Designing an antibody Fv against ribosomal protein YlxQ

The target is ribosomal protein YlxQ from Eubacteriales: MVDSKISNLLGLAMRAGNIVSGEETCKKELKKSLYLVIVAEDASNNTKKVFSDKCSYYNVPLKFMGTKDALGHCIGKTSRATIGIKDKKLATVLLNCMNHIDICP

The starting Fv, numbered sequentially along each chain, is: VH: EVQLVQSGAEVKKPGESLKISCKGSGYIFTDYTISWVRQMPGKGLEWMGFILLRNGFTNYAPSFQGQVTISADKSISTAYLQWSSLKASDTAMYYCARRSIWSRDSGLDSWGQGTLVTVSS VL: DIQMTQSPSSLSASVGDRVTITCRASQSIDDRLAWYQQKPGKAPKLLIYAADTLQSGVPSRFSGSGSGTDFTLTISSLQPEDFATYYCQQTLEGPQTFGQGTKVEIK

Here is the predicted structure of the unmutated complex.
Amino acid sequence: MVDSKISNLLGLAMRAGNIVSGEETCKKELKKSLYLVIVAEDASNNTKKVFSDKCSYYNVPLKFMGTKDALGHCIGKTSRATIGIKDKKLATVLLNCMNHIDICP
Amino acid sequence: EVQLVQSGAEVKKPGESLKISCKGSGYIFTDYTISWVRQMPGKGLEWMGFILLRNGFTNYAPSFQGQVTISADKSISTAYLQWSSLKASDTAMYYCARRSIWSRDSGLDSWGQGTLVTVSS
Amino acid sequence: DIQMTQSPSSLSASVGDRVTITCRASQSIDDRLAWYQQKPGKAPKLLIYAADTLQSGVPSRFSGSGSGTDFTLTISSLQPEDFATYYCQQTLEGPQTFGQGTKVEIK
Repeated sequence: MVDSKISNLLGLAMRAGNIVSGEETCKKELKKSLYLVIVAEDASNNTKKVFSDKCSYYNVPLKFMGTKDALGHCIGKTSRATIGIKDKKLATVLLNCMNHIDICP
Repeated sequence: EVQLVQSGAEVKKPGESLKISCKGSGYIFTDYTISWVRQMPGKGLEWMGFILLRNGFTNYAPSFQGQVTISADKSISTAYLQWSSLKASDTAMYYCARRSIWSRDSGLDSWGQGTLVTVSS
Repeated sequence: DIQMTQSPSSLSASVGDRVTITCRASQSIDDRLAWYQQKPGKAPKLLIYAADTLQSGVPSRFSGSGSGTDFTLTISSLQPEDFATYYCQQTLEGPQTFGQGTKVEIK
């Protein structure tokens, strides 16, 4: 499950056009456009390794959170193994929420 | 109170092995990468490579790939730079420096004091 | 690999002068550029990251600008403690290359 405050922020980000989803799209956007990648905890080991390596190489923050179904639901879609955040300020707010739930708006 | 403390100066002969260290304190070691930077006498800075402490991922500049090994021991907050066979051209100052993994815009915000390595016959 | 070219390689200036140093990337790095100051015998010190963001504790006379391939470090009024060598670094991807440096000397 994804915390309701984080789910609300992801929904707002989706409405604002600041979310990409899906493994191939996130890989394509990662080099320059993404400020945070979230990978489902139940994603395949291959998906987890690919994003761990790429996020490490490009210094993109990476979090493992939720299930594929939960992540898809947060952004109004079906099952999603990965989502990417295109906005720097929103990525910062999301990271603060994920690391320090008590400062979540 | 963030500190990166490097091991002391080394005087070596060609062909000898060497492992120098960089110990971090005052911060969460696994929230950062450690980069190694070479500075040859009278020359500029050269990025050698880094290790991401959280997962052990390493990346090297092409000219250093296969020439050195970057490693870490998270249990003692220490990163290492290692040569299996030193050359006279390895004579330089070696710095370690950290970069946050939680901002893609981060820079090398804290540096060790440097380790001078001298390799001569 | 992304090459970083600094200009000039050295300059002479007086206290109070406005100093400008440029850095060019061989391909676009958007705003992923850092500036460092190094004094003789000392480790480098981060001045600016993300092209234009001042590191905590760095005096406001330092500023950075640019995006894409062309970047500038400016010291608005040079102080005695600013005589040093300055380096840019691209922070987009490995290898995270440095420029060759710019030495700022007393005129």

All structures and binding effects here are a model's informed guesses, not measurements.

Step 1. Heavy-chain F57, in CDR-H2, rests against the target's D53, S56 and Y57. What happens with F to Y at position 57?

Prediction: The variant performs about as well in silico as the starting design, which remains the parent, the best design so far. The tyrosine still meets target D53 and S56 but loses target Y57, while light-chain T91 and Q96 gain hydrogen bonds to target N59. The added hydroxyl seems tolerated without being useful.

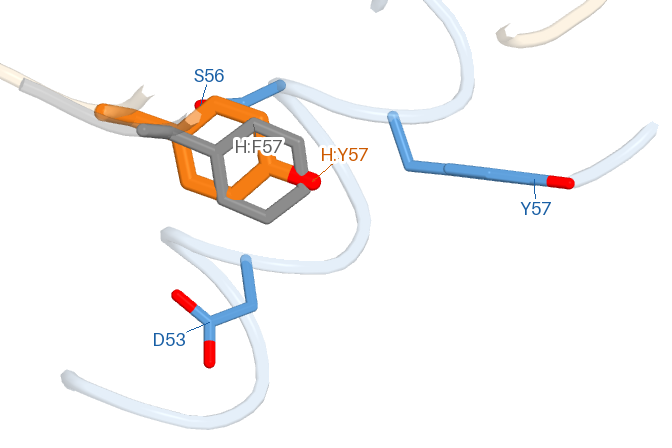
Heavy-chain F to Y at position 57, with the old side chain gray, the new one orange, and target D53, S56 and Y57 blue. Only one of the repeated predictions is pictured each time, with dashes for its possible hydrogen bonds; the text follows the consensus of the predictions, so the two can differ.

Step 2. Heavy-chain F50, in CDR-H2, only grazes target S56. How does F to D at position 50 fare?

Prediction: It is expected to reduce affinity sharply and is dropped. The aspartate makes no lasting target contact. Light-chain T91 gains a backbone hydrogen bond to target N59, but heavy-chain L52 and N55 lose target S56, and heavy-chain F57 loses target Y57. The ring probably supports its loop in a way that a small, charged group cannot.

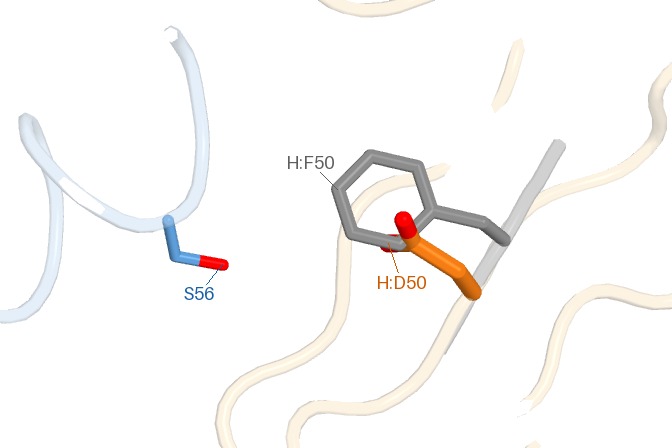
Heavy-chain F to D at position 50, beside target S56.

Step 3. Heavy-chain R99, in CDR-H3, lies against target N59. What follows from G replacing it, R to G at position 99?

Prediction: The substitution is computed to be highly unfavorable, so the parent stays. The model can no longer place the antibody reliably. Removing the side chain may leave a gap beside target N59 and loosen the base of the loop.

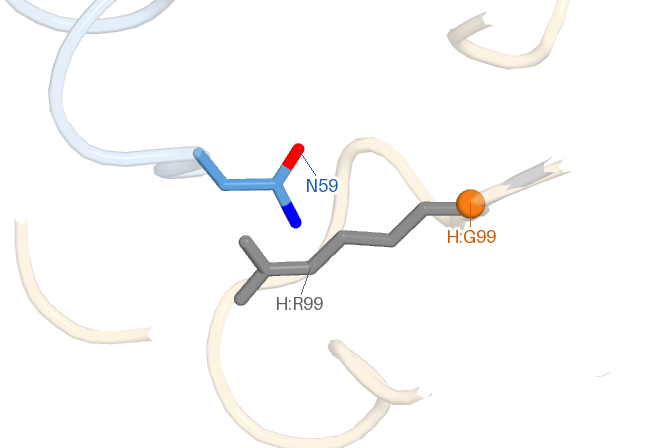
Heavy-chain R to G at position 99, overlaid on the parent's pose near target N59.

Step 4. Light-chain G94, in CDR-L3, forms a backbone hydrogen bond to target Y57. What does G to Y at position 94 do?

Prediction: The variant underperforms badly in silico and is set aside. The new ring contacts target Y57 and N59, and light-chain D31 gains a salt bridge to target K88, but the backbone bond disappears and light-chain E93 leaves target Y58. Glycine likely allows a close approach or backbone shape that a side chain obstructs.

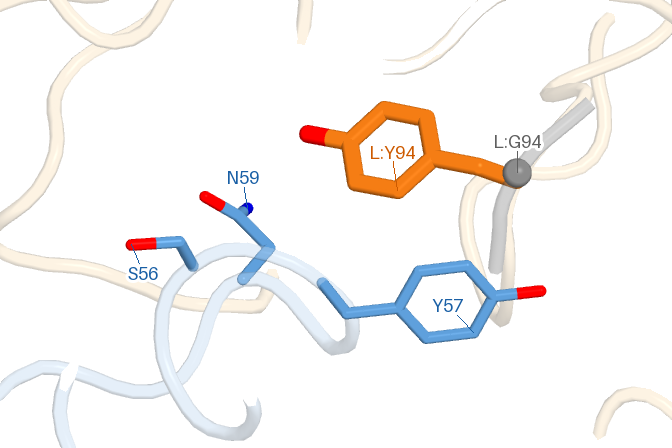
Light-chain G to Y at position 94, with target S56, Y57 and N59.

Step 5. Light-chain R32, in CDR-L1, hydrogen bonds to target Y35 and the backbone of target K32. What comes of R to N at position 32?

Prediction: This is predicted to diminish binding greatly, and the arginine is retained. No dependable binding arrangement emerges. Asparagine can donate hydrogen bonds too, but is probably too short to reach the same partners.

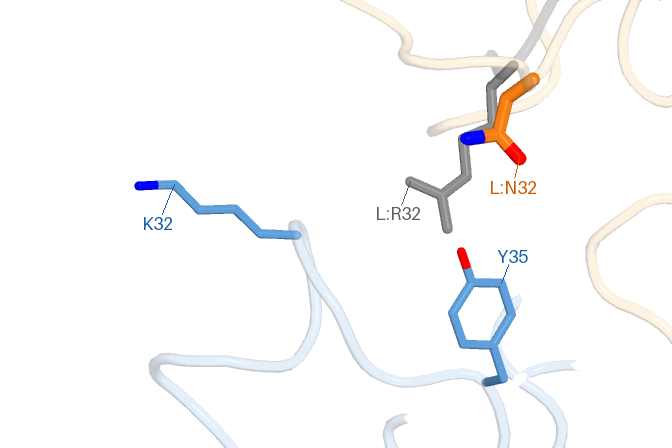
Light-chain R to N at position 32, near target K32 and Y35.

Step 6. Heavy-chain S100, in CDR-H3, makes a backbone hydrogen bond to target N59. How does S to H at position 100 compare?

Prediction: It is far inferior by the score and is not kept. The antibody's placement becomes uncertain. Histidine offers the same backbone groups, so the trouble may be its bulky ring disturbing the loop.

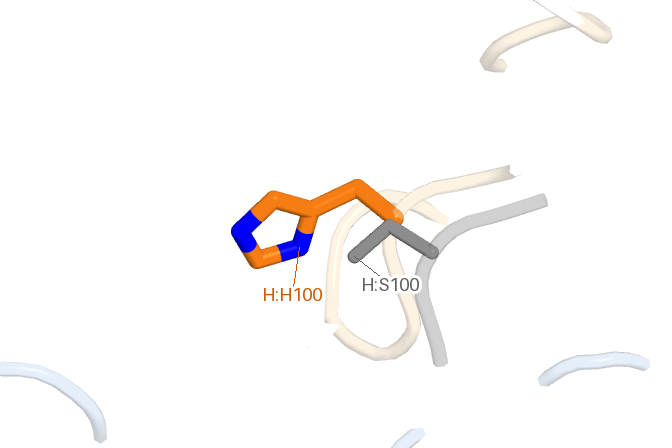
Heavy-chain S to H at position 100, with no target residue near enough to draw.

Step 7. Heavy-chain R104, in CDR-H3, hydrogen bonds to the backbones of target L30, K31 and L34, and leans on target Y35 and V60. What is the effect of R to W at position 104?

Prediction: A large reduction in affinity is expected, and the parent stands. The antibody shifts, with the tryptophan against target Y35, P61 and K88. Contacts form elsewhere, including a salt bridge from light-chain D31 to target K88, but heavy-chain N55, F57 and W102 lose target S56, Y57 and L95, respectively. Arginine probably caps the exposed backbone carbonyls at the end of a target helix, which tryptophan cannot do as fully.

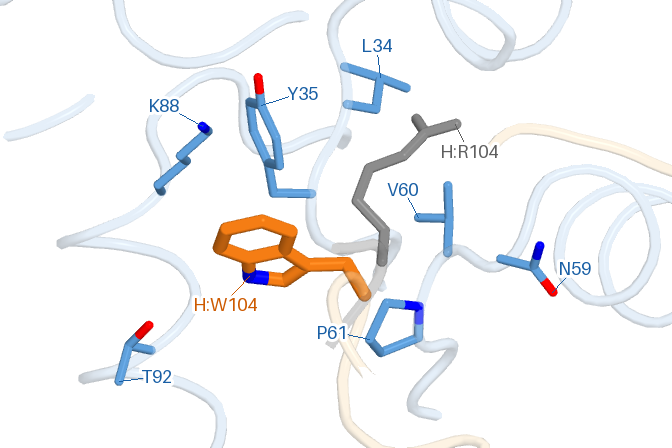
Heavy-chain R to W at position 104, among target residues including L34, Y35, V60, P61 and K88.

Step 8. Light-chain E93, in CDR-L3, forms a salt bridge with target K31 and touches target Y58. Where does E to L at position 93 lead?

Prediction: The result is computed to be strongly unfavorable and is discarded. The model finds no convincing way to seat the antibody. Leucine cannot pair with a lysine's charge, and may be poorly suited to this polar spot more generally.

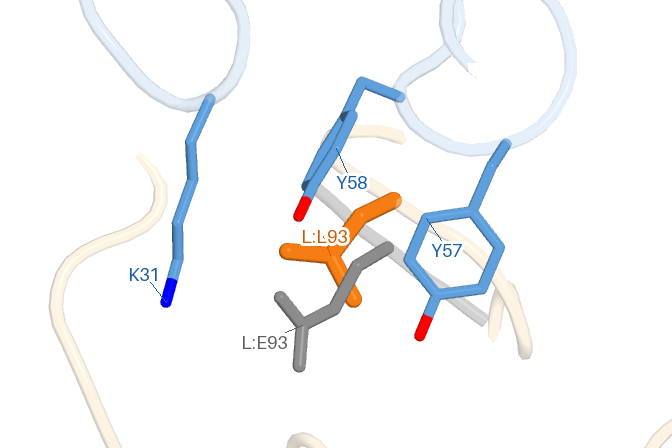
Light-chain E to L at position 93, with target K31, Y57 and Y58.

Step 9. Light-chain P95, in CDR-L3, has no consistent contact with the target. What about P to D at position 95?

Prediction: The variant outperforms the parent in silico and takes its place. The aspartate just brushes target Y57, and light-chain E93 settles against target K31 while leaving target Y58. Light-chain G94 loses its backbone bond to target Y57, and heavy-chain R104 loses target Y35. These contacts do not explain the gain, though removing proline's constraint may let the loop relax.

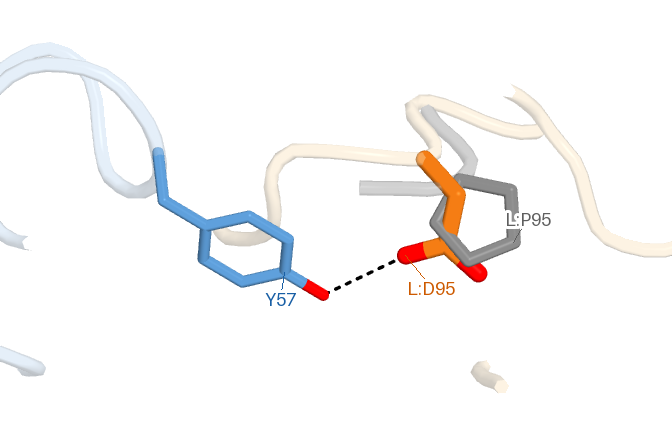
Light-chain P to D at position 95, beside target Y57.

Step 10. Heavy-chain R99 still lies against target N59. What happens with R to I at position 99?

Prediction: Binding is predicted to diminish steeply, so arginine stays. As with glycine, the complex cannot be modelled with confidence. Hydrophobic bulk is apparently no substitute for arginine's length or charged tip.

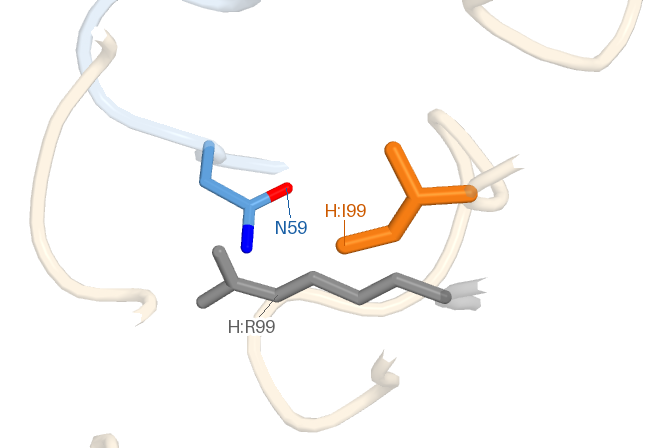
Heavy-chain R to I at position 99, near target N59.

Step 11. In the current parent, heavy-chain F57 contacts target D53, S56 and Y57. How does F to Y at position 57 fare in this setting?

Prediction: The two are about level by the score, and the parent is unchanged. Tyrosine keeps the same partners this time, although heavy-chain S100 loses its bond to target N59, heavy-chain W102 leaves target P61, and light-chain E93 no longer rests on target K31. Either aromatic ring seems to suit this helix surface.

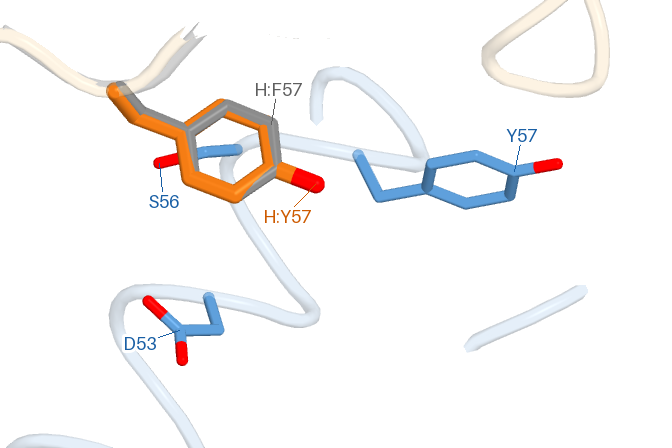
Heavy-chain F to Y at position 57, against target D53, S56 and Y57.

Step 12. Heavy-chain S100 has its backbone hydrogen bond to target N59. What does S to D at position 100 bring?

Prediction: Affinity is expected to stay much the same, and serine is retained. The aspartate has no persistent target contact, so that bond appears dispensable. This fits the idea that histidine's size or shape caused the earlier loss.

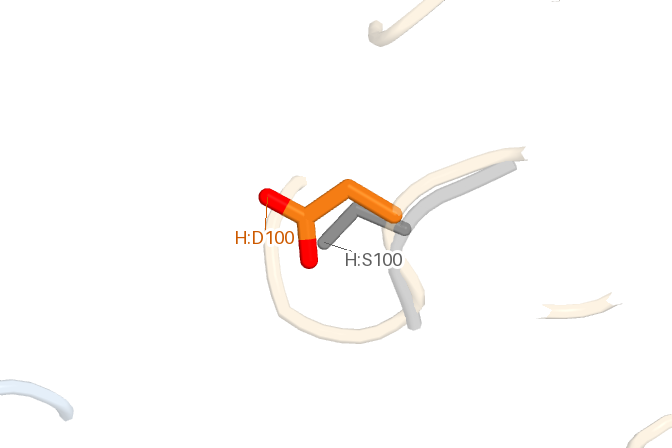
Heavy-chain S to D at position 100, with no target residue close enough to show.

Step 13. Light-chain L92, in CDR-L3, sits against target K31 and K32. What results from L to Y at position 92?

Prediction: The substitution is predicted to boost binding and is carried forward. Tyrosine contacts only target K31, light-chain E93 stops resting on that lysine, and light-chain S28 loses its backbone bond to target K32. An aromatic face may suit the lysine's long chain and positive charge better than leucine does, though the contacts alone show no gain.

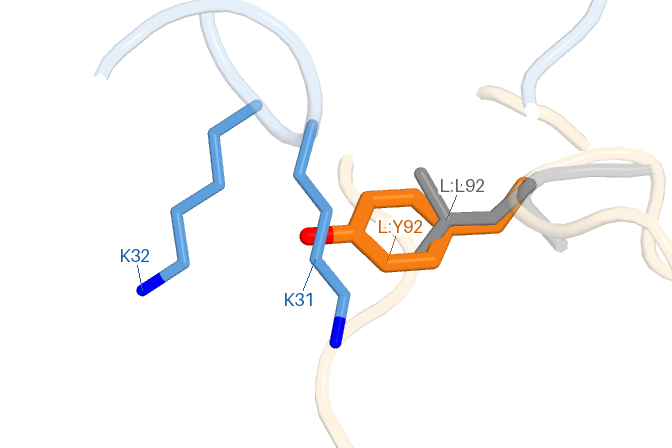
Light-chain L to Y at position 92, with target K31 and K32.

Step 14. In this parent, light-chain G94 and target Y57 are hydrogen bonded backbone to backbone. How does G to V at position 94 turn out?

Prediction: It is much inferior by the score and is rejected. The model cannot settle on a binding arrangement. Valine is smaller than the tyrosine tried earlier, so even a modest side chain seems to crowd or distort this turn.

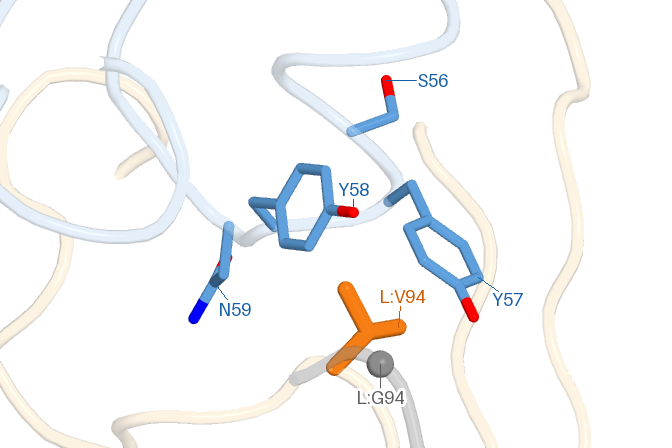
Light-chain G to V at position 94, near target S56, Y57, Y58 and N59.

Step 15. Heavy-chain R104 bonds to the backbones of target L30, K31 and L34 and touches target V60. What follows from R to S at position 104?

Prediction: The variant underperforms by a wide margin in silico, and the parent stays. Its position on the target is unresolved. Serine is presumably too short to reach the carbonyls. Together with tryptophan, it suggests that this site needs both reach and a tip rich in hydrogen bond donors.

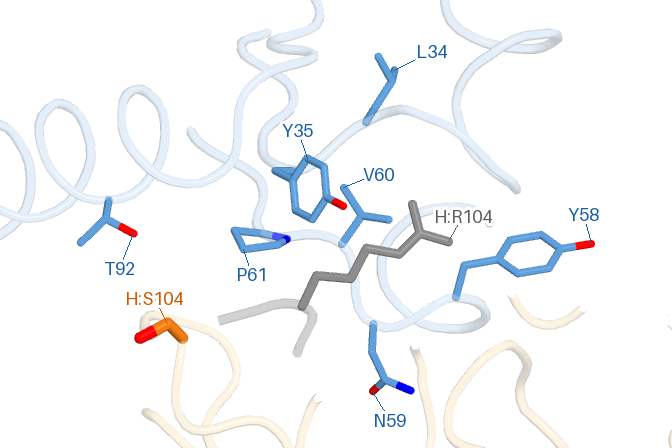
Heavy-chain R to S at position 104, overlaid on the parent's pose near target L34, Y35 and V60.

Step 16. Heavy-chain L52, in CDR-H2, rests on target S56. What is the effect of L to N at position 52?

Prediction: It is expected to enhance affinity, and the variant becomes the parent. Asparagine hydrogen bonds to target S56. An amide of about leucine's size likely makes a better partner for this small polar residue.

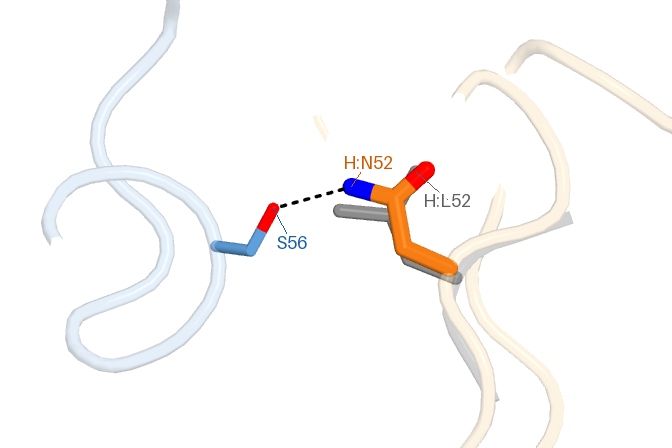
Heavy-chain L to N at position 52, beside target S56.

Step 17. Heavy-chain D105, in CDR-H3, forms a salt bridge with target K88. How does D to E at position 105 compare?

Prediction: The substitution is computed to be roughly neutral and is not adopted. Glutamate keeps the salt bridge and also lies against the lysine. The flexible lysine can probably accommodate either length of acid.

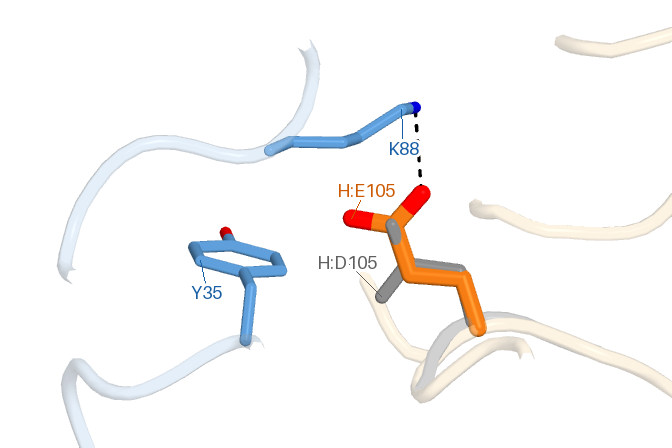
Heavy-chain D to E at position 105, with target Y35 and K88.

The best design overall combines light-chain P to D at position 95, light-chain L to Y at position 92 and heavy-chain L to N at position 52. It far outperforms the start in silico, with a confidently modelled interface.

Its sequence is: VH: EVQLVQSGAEVKKPGESLKISCKGSGYIFTDYTISWVRQMPGKGLEWMGFINLRNGFTNYAPSFQGQVTISADKSISTAYLQWSSLKASDTAMYYCARRSIWSRDSGLDSWGQGTLVTVSS VL: DIQMTQSPSSLSASVGDRVTITCRASQSIDDRLAWYQQKPGKAPKLLIYAADTLQSGVPSRFSGSGSGTDFTLTISSLQPEDFATYYCQQTYEGDQTFGQGTKVEIK

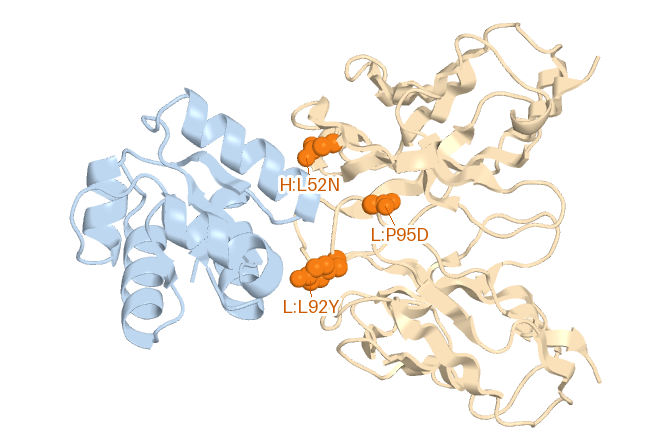
The final complex, with the target pale blue, the antibody pale orange and the substituted side chains as orange spheres.

What does this target want from a binder? The predictions favor arginine at heavy-chain 104 for the backbones of target L30, K31 and L34, at heavy-chain 99 beside target N59, and at light-chain 32 for target K32 and Y35. They favor glycine at light-chain 94 against target Y57, with glutamate at 93 and aspartate at 95 around it, and tyrosine at light-chain 92 on target K31.

In the heavy chain, they favor asparagine at 52 facing target S56, the supporting phenylalanine at 50, either phenylalanine or tyrosine at 57, and either acid at 105 for target K88. Heavy-chain N55, N59, W102, S103 and S106 also contact the target in the model, but were never varied.

The predictions argue against replacing the three arginines, adding a side chain at light-chain 94, making light-chain 93 hydrophobic, putting an acid at heavy-chain 50 or placing a bulky ring at heavy-chain 100. New contacts elsewhere do not appear to make up for disturbing these positions.